# A minibinder at the helical surface of a DUF3088 protein

The surface covered by this binder consists of two helical stretches and their neighboring loops, with aromatic and small nonpolar side chains lying alongside charged ones. It belongs to the target, a DUF3088 domain-containing protein from Alphaproteobacteria.

Target sequence: MTRDTLFLLPPGFEANGQREFCPECAEIWGLIAWYPALKETVDIAYVGIAHPREPLVRLLGPGNHNAPTLVLAAGSPRATSVTYNEAGGHAFLPSARLIARHFAGLYGTPMPRGG

Starting minibinder, 76 residues: GVSEEDEYLFYELAEALIYLDPEHGREIVRVALRVMRYRGESIEEAAEVIAEALENFPTRRARRLLRRYRRWRRRR

The two are predicted to dock like this:
């Protein structure tokens, strides 16, 4: 069964003259740390901070290059409470909050605080 | 295929997690079972994710159980 692809920035990277991390990506890693089963639902792919983020743009077209982004495989289950973006023949979720809601609706992980 | 030993190890790991943190432990186990159902994972894969969750609990009981599980897993 083909897994969904979770695009993230690397845990640490150079930006603005310093070492930085992606706070939204860290939110997803936090969920994975407490609910490791989530890691079995995705293949993780790292993209660089620089735009364009070629792997995402190749899949989803121009302008769809946020990290984190979850790109669903064909036929993957969807949560009824989540509205999925569609581009390039793919369903996807372009934010940590939407991804967290997707996991909650499908797998029963906690909803992100603030909705 | 799936052995009775794999199933018993899953339940033993899940029971330990629930004992250590009843509210969160039950939630973690439910998530693992739903992922197994939705994604077609084996009971072995579910046991591994419960073992990973137990690593967040640095108690002697959790460590002892993890060592036994990891040893058994390596022999397969």
């Amino acid at each position: 069964m083909t897994r969904d692809t979770l695009f993230l920035l690397p845990p640490g990277f150079e930006a603005n003259g310093q070492r930085e991390f992606c706070p939204e990506c860290a939110e997803i890693w936090g969920l994975i740390a407490w609910y490791p089963a989530l890691k079995e639902t995705v293949d993780i792919a790292y993209v660089g901070i620089a735009h364009p983020r070629e792997p995402l743009v190749r899949l989803l077209g121009p302008g769809n290059h946020n990290a984190p982004t979850l790109v669903l495989a064909a036929g993957s289950p969807r949560a009824t409470s989540v509205t999925y973006n569609e581009a390039g023949g793919h369903a996807f979720l372009p934010s940590a909050r939407l991804i967290a809601r997707h996991f909650a609706g499908l797998y029963g992980t906690p909803m992100p605080r603030g909705g | 295929g799936v052995s009775e030993e794999d199933e018993y190890l899953f339940y033993e790991l899940a029971e330990a997690l629930i004992y250590l943190d009843p509210e969160h432990g039950r939630e973690i186990v439910r998530v693992a079972l739903r992922v197994m159902r939705y994604r077609g994972e084996s009971i072995e894969e579910a046991a591994e994710v419960i073992a990973e969750a137990l690593e967040n609990f640095p108690t002697r009981r959790a460590r002892r159980l993890l060592r036994r599980y990891r040893r058994w897993r390596r022999r397969r």

The binder meets this surface with its second and third helices and the loop between them. All structures and binding effects here are computed, not measured, and may be mistaken.

Each candidate is made from the current lead, the best design so far, and compared with it. Target residues are always labeled as such; all others belong to the binder.

## The two helices and their connecting loop

The first candidate has valine in place of Ile28 and methionine in place of Ala53. Ile28, on helix 2, rests against target Tyr35, and Ala53, on helix 3, against target Pro36. The pair is computed to be favorable, and the candidate becomes the current lead. Val28 only grazes target Trp34 and Tyr35, Met53 keeps the proline contact, and His24 gains a hydrogen bond to the backbone of target Trp34. That bond may help offset contacts lost by Glu27 and Glu52, but neither mutation can be credited alone.

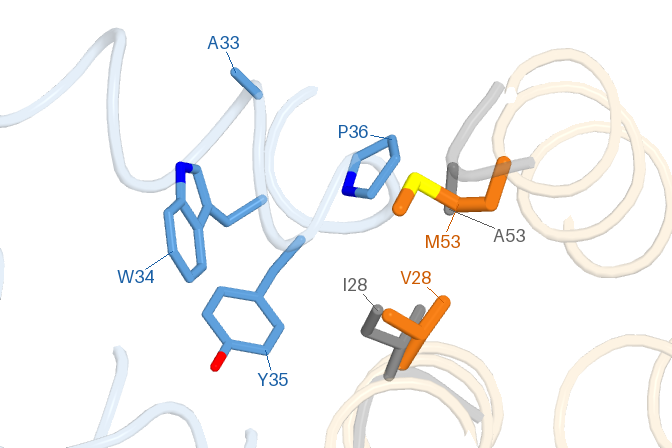
Valine in place of Ile28 and methionine in place of Ala53 (old side chains gray, new ones orange), with target Trp34, Tyr35 and Pro36 (blue). These views use one predicted model apiece and draw its polar contacts as dashes; a bond that most other predictions lack is treated as absent in the text.

Next comes methionine in place of Glu41, a loop residue that lies against the similarly charged target Glu40. This candidate is predicted to bind better and takes over as the current lead. Met41 touches target Ala37 and Glu40, and Val28 settles against target Tyr35. The likely benefit is an exchange of charge repulsion for nonpolar contact.

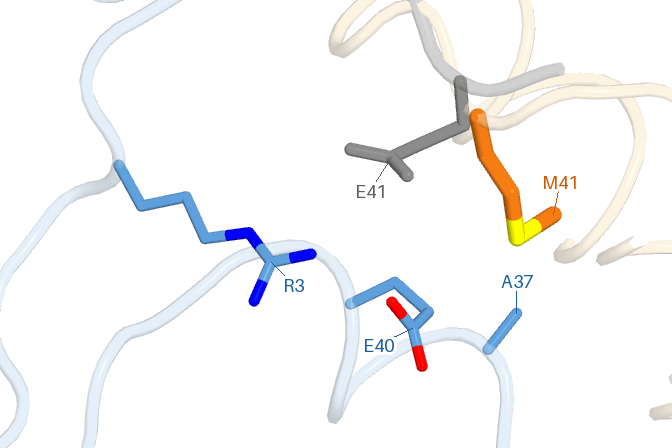
Methionine in place of Glu41, with target Arg3, Ala37 and Glu40.

On helix 3, Glu45 also brings a negative charge near target Glu40. Serine in place of Glu45 is computed to be roughly neutral, so the current lead stands. Ser45 has no stable contact with the target, and removing this charge apparently does little by itself.

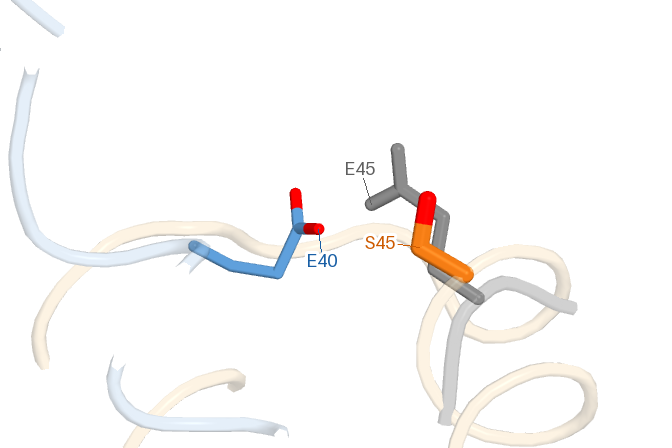
Serine in place of Glu45, with target Glu40.

## Helix 2 beside target Thr41

The next candidate puts aspartate in place of Val35, which nestles among target Ala37, Thr41 and Tyr107. It is predicted to bind far worse and is set aside. No reliable bound arrangement emerges, so its contacts are unknown. A carboxylate in this largely nonpolar site would probably shed water without finding a compensating partner.

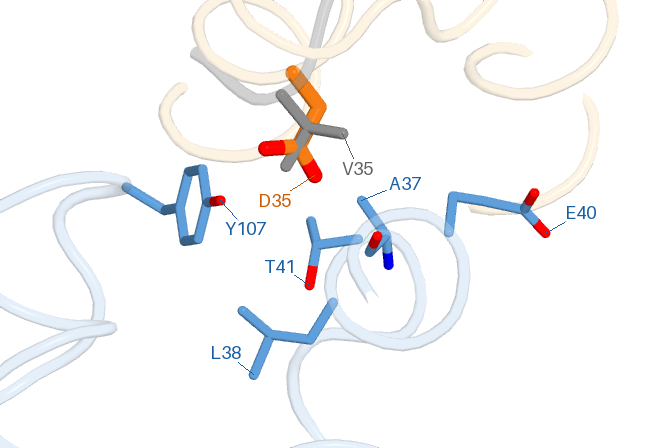
Aspartate in place of Val35, overlaid on the earlier design's pose, with target Ala37, Thr41 and Tyr107.

Another candidate combines asparagine in place of Val35 with tryptophan in place of Arg39. In the current lead, Arg39 sits one turn beyond the valine, forming a salt bridge with target Asp4 and a hydrogen bond to target Ser76 while touching target Met1, Thr41, Pro77 and Tyr107. The combination is computed to be strongly unfavorable and is dropped. The binder cannot be placed with confidence. A polar amide in the valine's site, the missing positive charge or the bulky indole could each contribute.

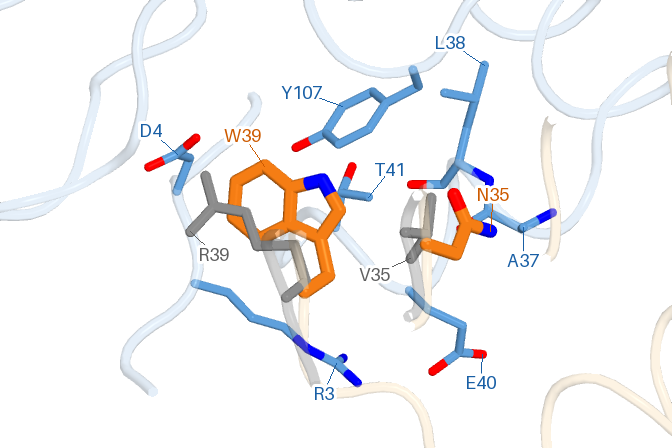
Asparagine in place of Val35 and tryptophan in place of Arg39, overlaid on the earlier design's pose, with target Asp4, Ala37, Thr41 and Tyr107.

Leucine in place of Arg39 changes only the partner of target Asp4. Predicted binding is far worse, and arginine stays. Leu39 touches target Thr41 and Pro77 but makes neither polar interaction, while Val28 and Met41 each lose some packing. Nonpolar contact alone seems a poor substitute for arginine's reach and charge.

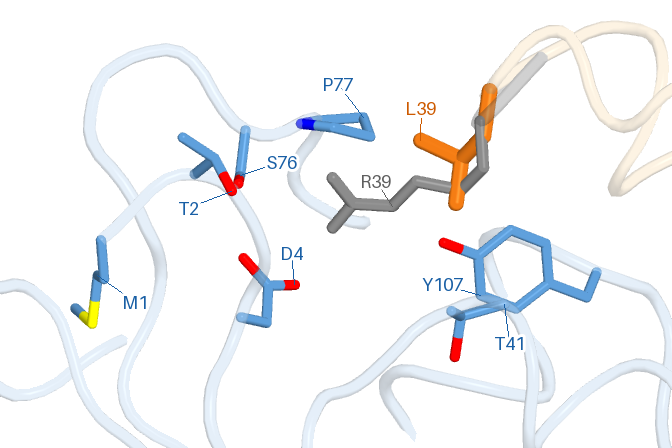
Leucine in place of Arg39, with target Asp4, Thr41, Ser76 and Pro77.

## Around target Tyr35 and Glu40

Leucine in place of Glu27 is paired with serine in place of Met41. Glu27 lies against target Tyr35 and hydrogen-bonds to it, and Met41 touches target Ala37 and Glu40. The candidate is predicted to bind worse and is not kept. Leu27 retains the tyrosine contact without the hydrogen bond, and the short Ser41 makes no lasting contact. Either loss could account for the result.

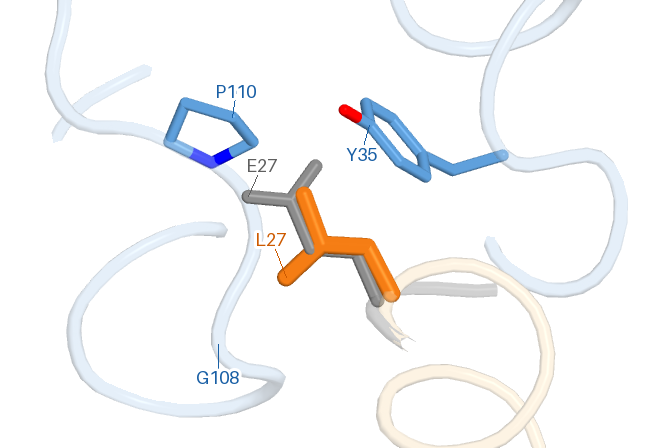
Leucine in place of Glu27, with target Tyr35, Gly108 and Pro110.

Serine in place of Glu45 now returns, together with isoleucine in place of Ala47. Both positions are on helix 3, where Glu45 is near target Glu40 and Ala47 has no consistent target contact. The pair is computed to be favorable, and both mutations enter the current lead. Ser45 only brushes target Glu40, Ile47 stays off the target, and Glu52 regains contact with target Pro36. Because serine alone is neutral, isoleucine appears to matter, by itself or in combination. It may adjust how helix 3 sits, although its contacts offer no explanation.

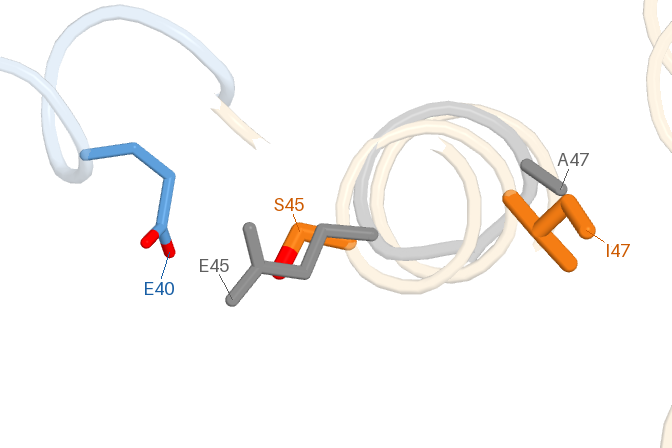
Serine in place of Glu45 and isoleucine in place of Ala47, with target Glu40.

## Helix 2 along target Tyr107

Alanine in place of Arg39 trims away the side chain that reaches target Asp4, Thr41, Ser76, Pro77 and Tyr107. The mutation is computed to be unfavorable and is left behind. Ala39 touches only target Thr41, and neighboring Tyr38 loses contact with target Tyr107. The lost salt bridge and reduced packing are plausible causes.

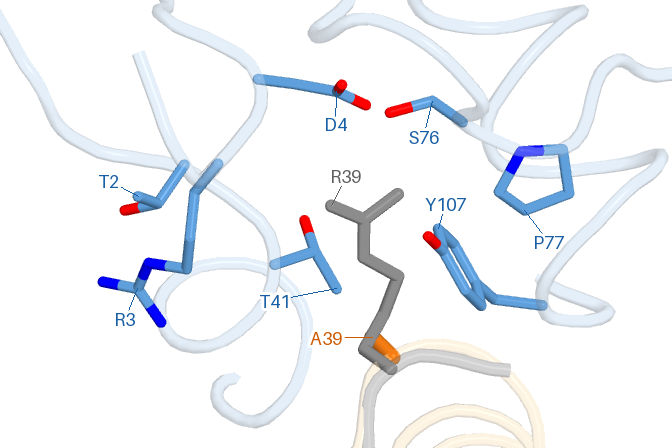
Alanine in place of Arg39, with target Asp4, Thr41 and Tyr107.

With tyrosine in place of Arg39, an aromatic side chain takes the same position between target Asp4 and Tyr107. This candidate is predicted to bind far worse, leaving the current lead unchanged. Tyr39 contacts target Met1, Thr41 and Tyr107 and hydrogen-bonds to target Asp4. A neutral hydroxyl apparently cannot stand in for a charged partner of the aspartate.

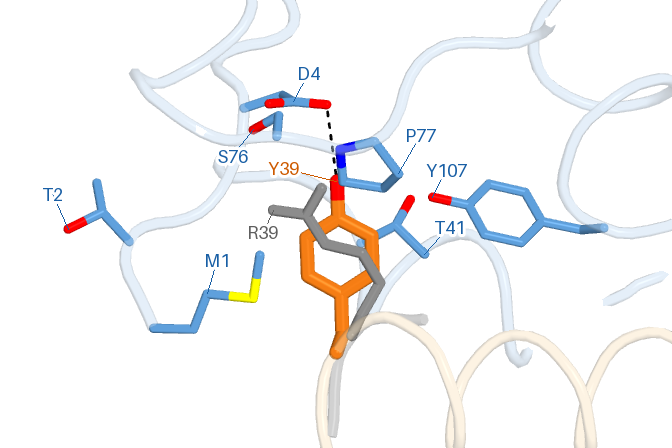
Tyrosine in place of Arg39, with target Met1, Asp4, Thr41 and Tyr107.

Two turns back along the helix, the next mutation is glutamate in place of Val31, which sits among target Tyr35, Tyr107 and Thr109. It is computed to be strongly unfavorable and is discarded. There is no dependable model of the complex, but the two aromatic rings probably make poor surroundings for a longer, negatively charged side chain.

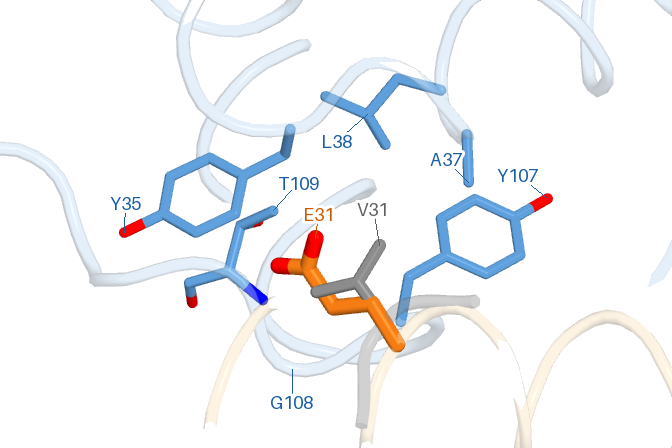
Glutamate in place of Val31, overlaid on the earlier design's pose, with target Tyr35, Tyr107 and Thr109.

Isoleucine in place of Arg39 puts a branched hydrocarbon at the position that pairs with target Asp4. The candidate is predicted to bind worse and is not adopted. Ile39 touches only target Thr41 and Tyr107. Loss of the salt bridge is common to the leucine, alanine, tyrosine and isoleucine variants and is a likely shared cause, though the contacts do not explain why the penalties differ in size.

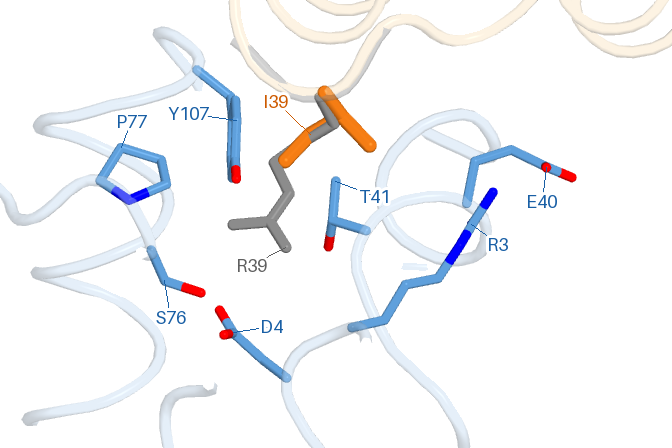
Isoleucine in place of Arg39, with target Asp4, Thr41 and Tyr107.

The following candidate has isoleucine in place of Tyr38, whose ring lies against target Pro77, Leu106 and Tyr107. It is predicted to bind better and becomes the current lead. Ile38 keeps the contacts with target Pro77 and Tyr107 but gives up target Leu106, and Arg39 loses its hydrogen bond to target Ser76. A compact aliphatic side chain may fit more comfortably here; the contacts alone do not account for the gain.

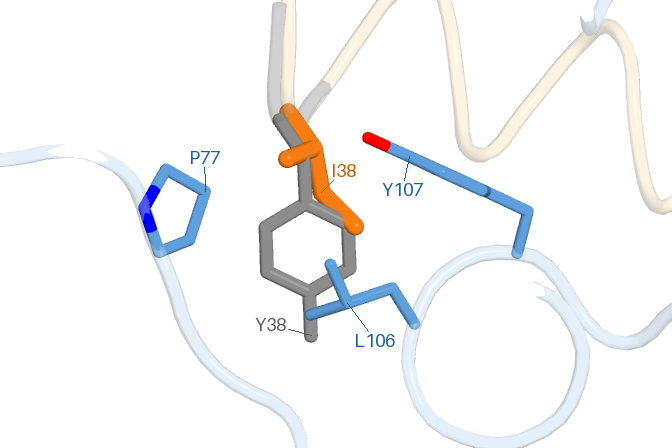
Isoleucine in place of Tyr38, with target Pro77, Leu106 and Tyr107.

## From target Trp34 across to Glu40

Phenylalanine in place of Val28 introduces a ring where valine touches target Tyr35. The mutation is computed to be strongly unfavorable, so valine remains. Phe28 still meets the tyrosine and Glu27 gains contact with target Pro110, but His24 loses its backbone hydrogen bond to target Trp34 and its packing against target Trp34 and Tyr35. The larger side chain probably crowds the histidine away, which would fit the earlier appearance of that bond in the candidate that shortens Ile28 to valine.

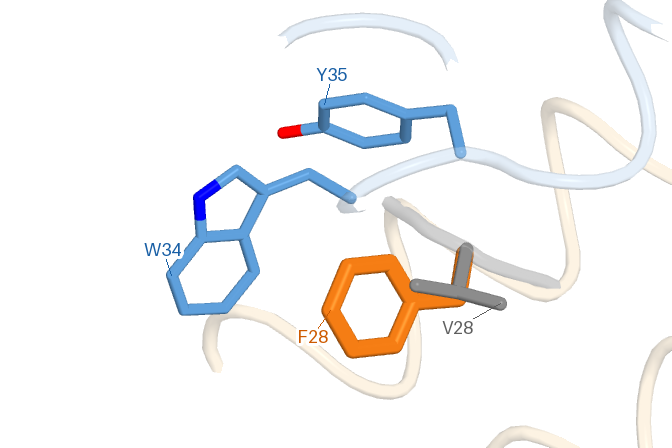
Phenylalanine in place of Val28, with target Trp34 and Tyr35.

Another candidate carries tyrosine in place of both Arg30 and Val35. Arg30 hydrogen-bonds to the backbone of target Gly108, and Val35 contacts target Ala37, Thr41 and Tyr107. It is predicted to bind far worse, and neither mutation is retained. Its position on the target is uncertain. Tyrosine may be too large for the valine's site, but that effect cannot be separated from the loss of Arg30.

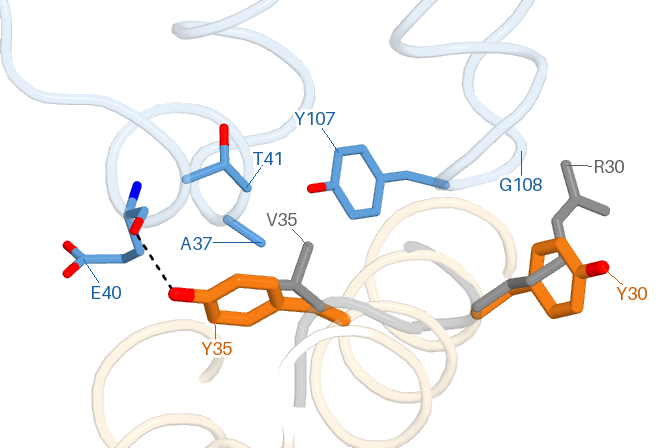
Tyrosine in place of Arg30 and Val35, overlaid on the earlier design's pose, with target Ala37, Thr41, Tyr107 and Gly108.

Valine in place of His24 is combined with histidine in place of Met41. His24 touches and hydrogen-bonds to target Trp34 and Tyr35, while Met41 spans target Ala37 and Glu40. The pair is computed to be strongly unfavorable and is not carried forward. Val24 touches only target Trp34, and His41 only target Glu40. Arg39 and Glu52 also lose packing, although Arg34 gains hydrogen bonds to the backbone of target Gly105 and Leu106, and Ile38 reaches the latter. The lost His24 hydrogen bonds and the altered loop may both contribute.

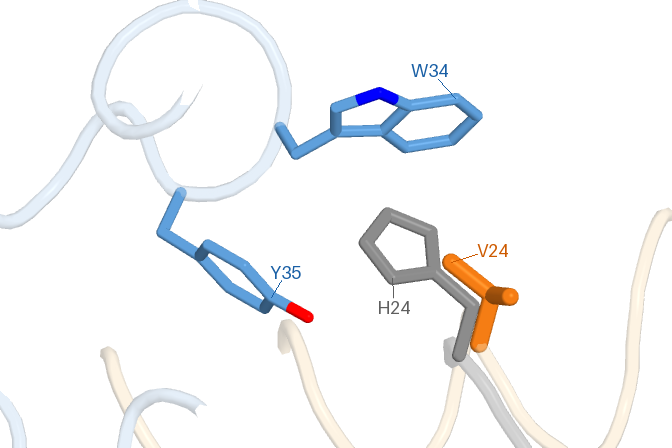
Valine in place of His24, with target Trp34 and Tyr35.

## The whole interface

The best design overall differs from the start by Val28, Ile38, Met41, Ser45, Ile47 and Met53. It is predicted to bind far better than the starting minibinder, and its interface is modeled with confidence.

Final sequence: GVSEEDEYLFYELAEALIYLDPEHGREVVRVALRVMRIRGMSIESAIEVIAEMLENFPTRRARRLLRRYRRWRRRR

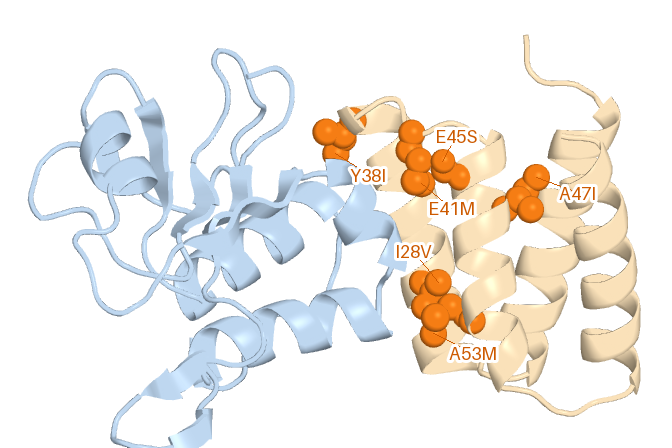
The final complex, with the target pale blue, the binder pale orange and the side chains that differ from the start as orange spheres.

The predictions favor a binder whose second helix carries most of the interface. Small nonpolar side chains suit its center, with valines at positions 28, 31 and 35 covering the surface around target Tyr35 and Tyr107, and isoleucine is preferred to tyrosine at position 38. Polar contacts flank this strip: His24 and Glu27 hydrogen-bond around target Tyr35, and Arg39, favored over every replacement tried, pairs with target Asp4. In the loop, methionine at position 41 suits target Ala37 and Glu40, while Val49, Glu52 and Met53 on helix 3 cover target Pro36. Ser45 and Ile47 are supported as a pair.

The same predictions argue against negative charge at positions 31, 35 and 41, a bulky ring at position 28, and an uncharged residue at position 39. Less directly, they also disfavor mutations that disturb the contacts of His24.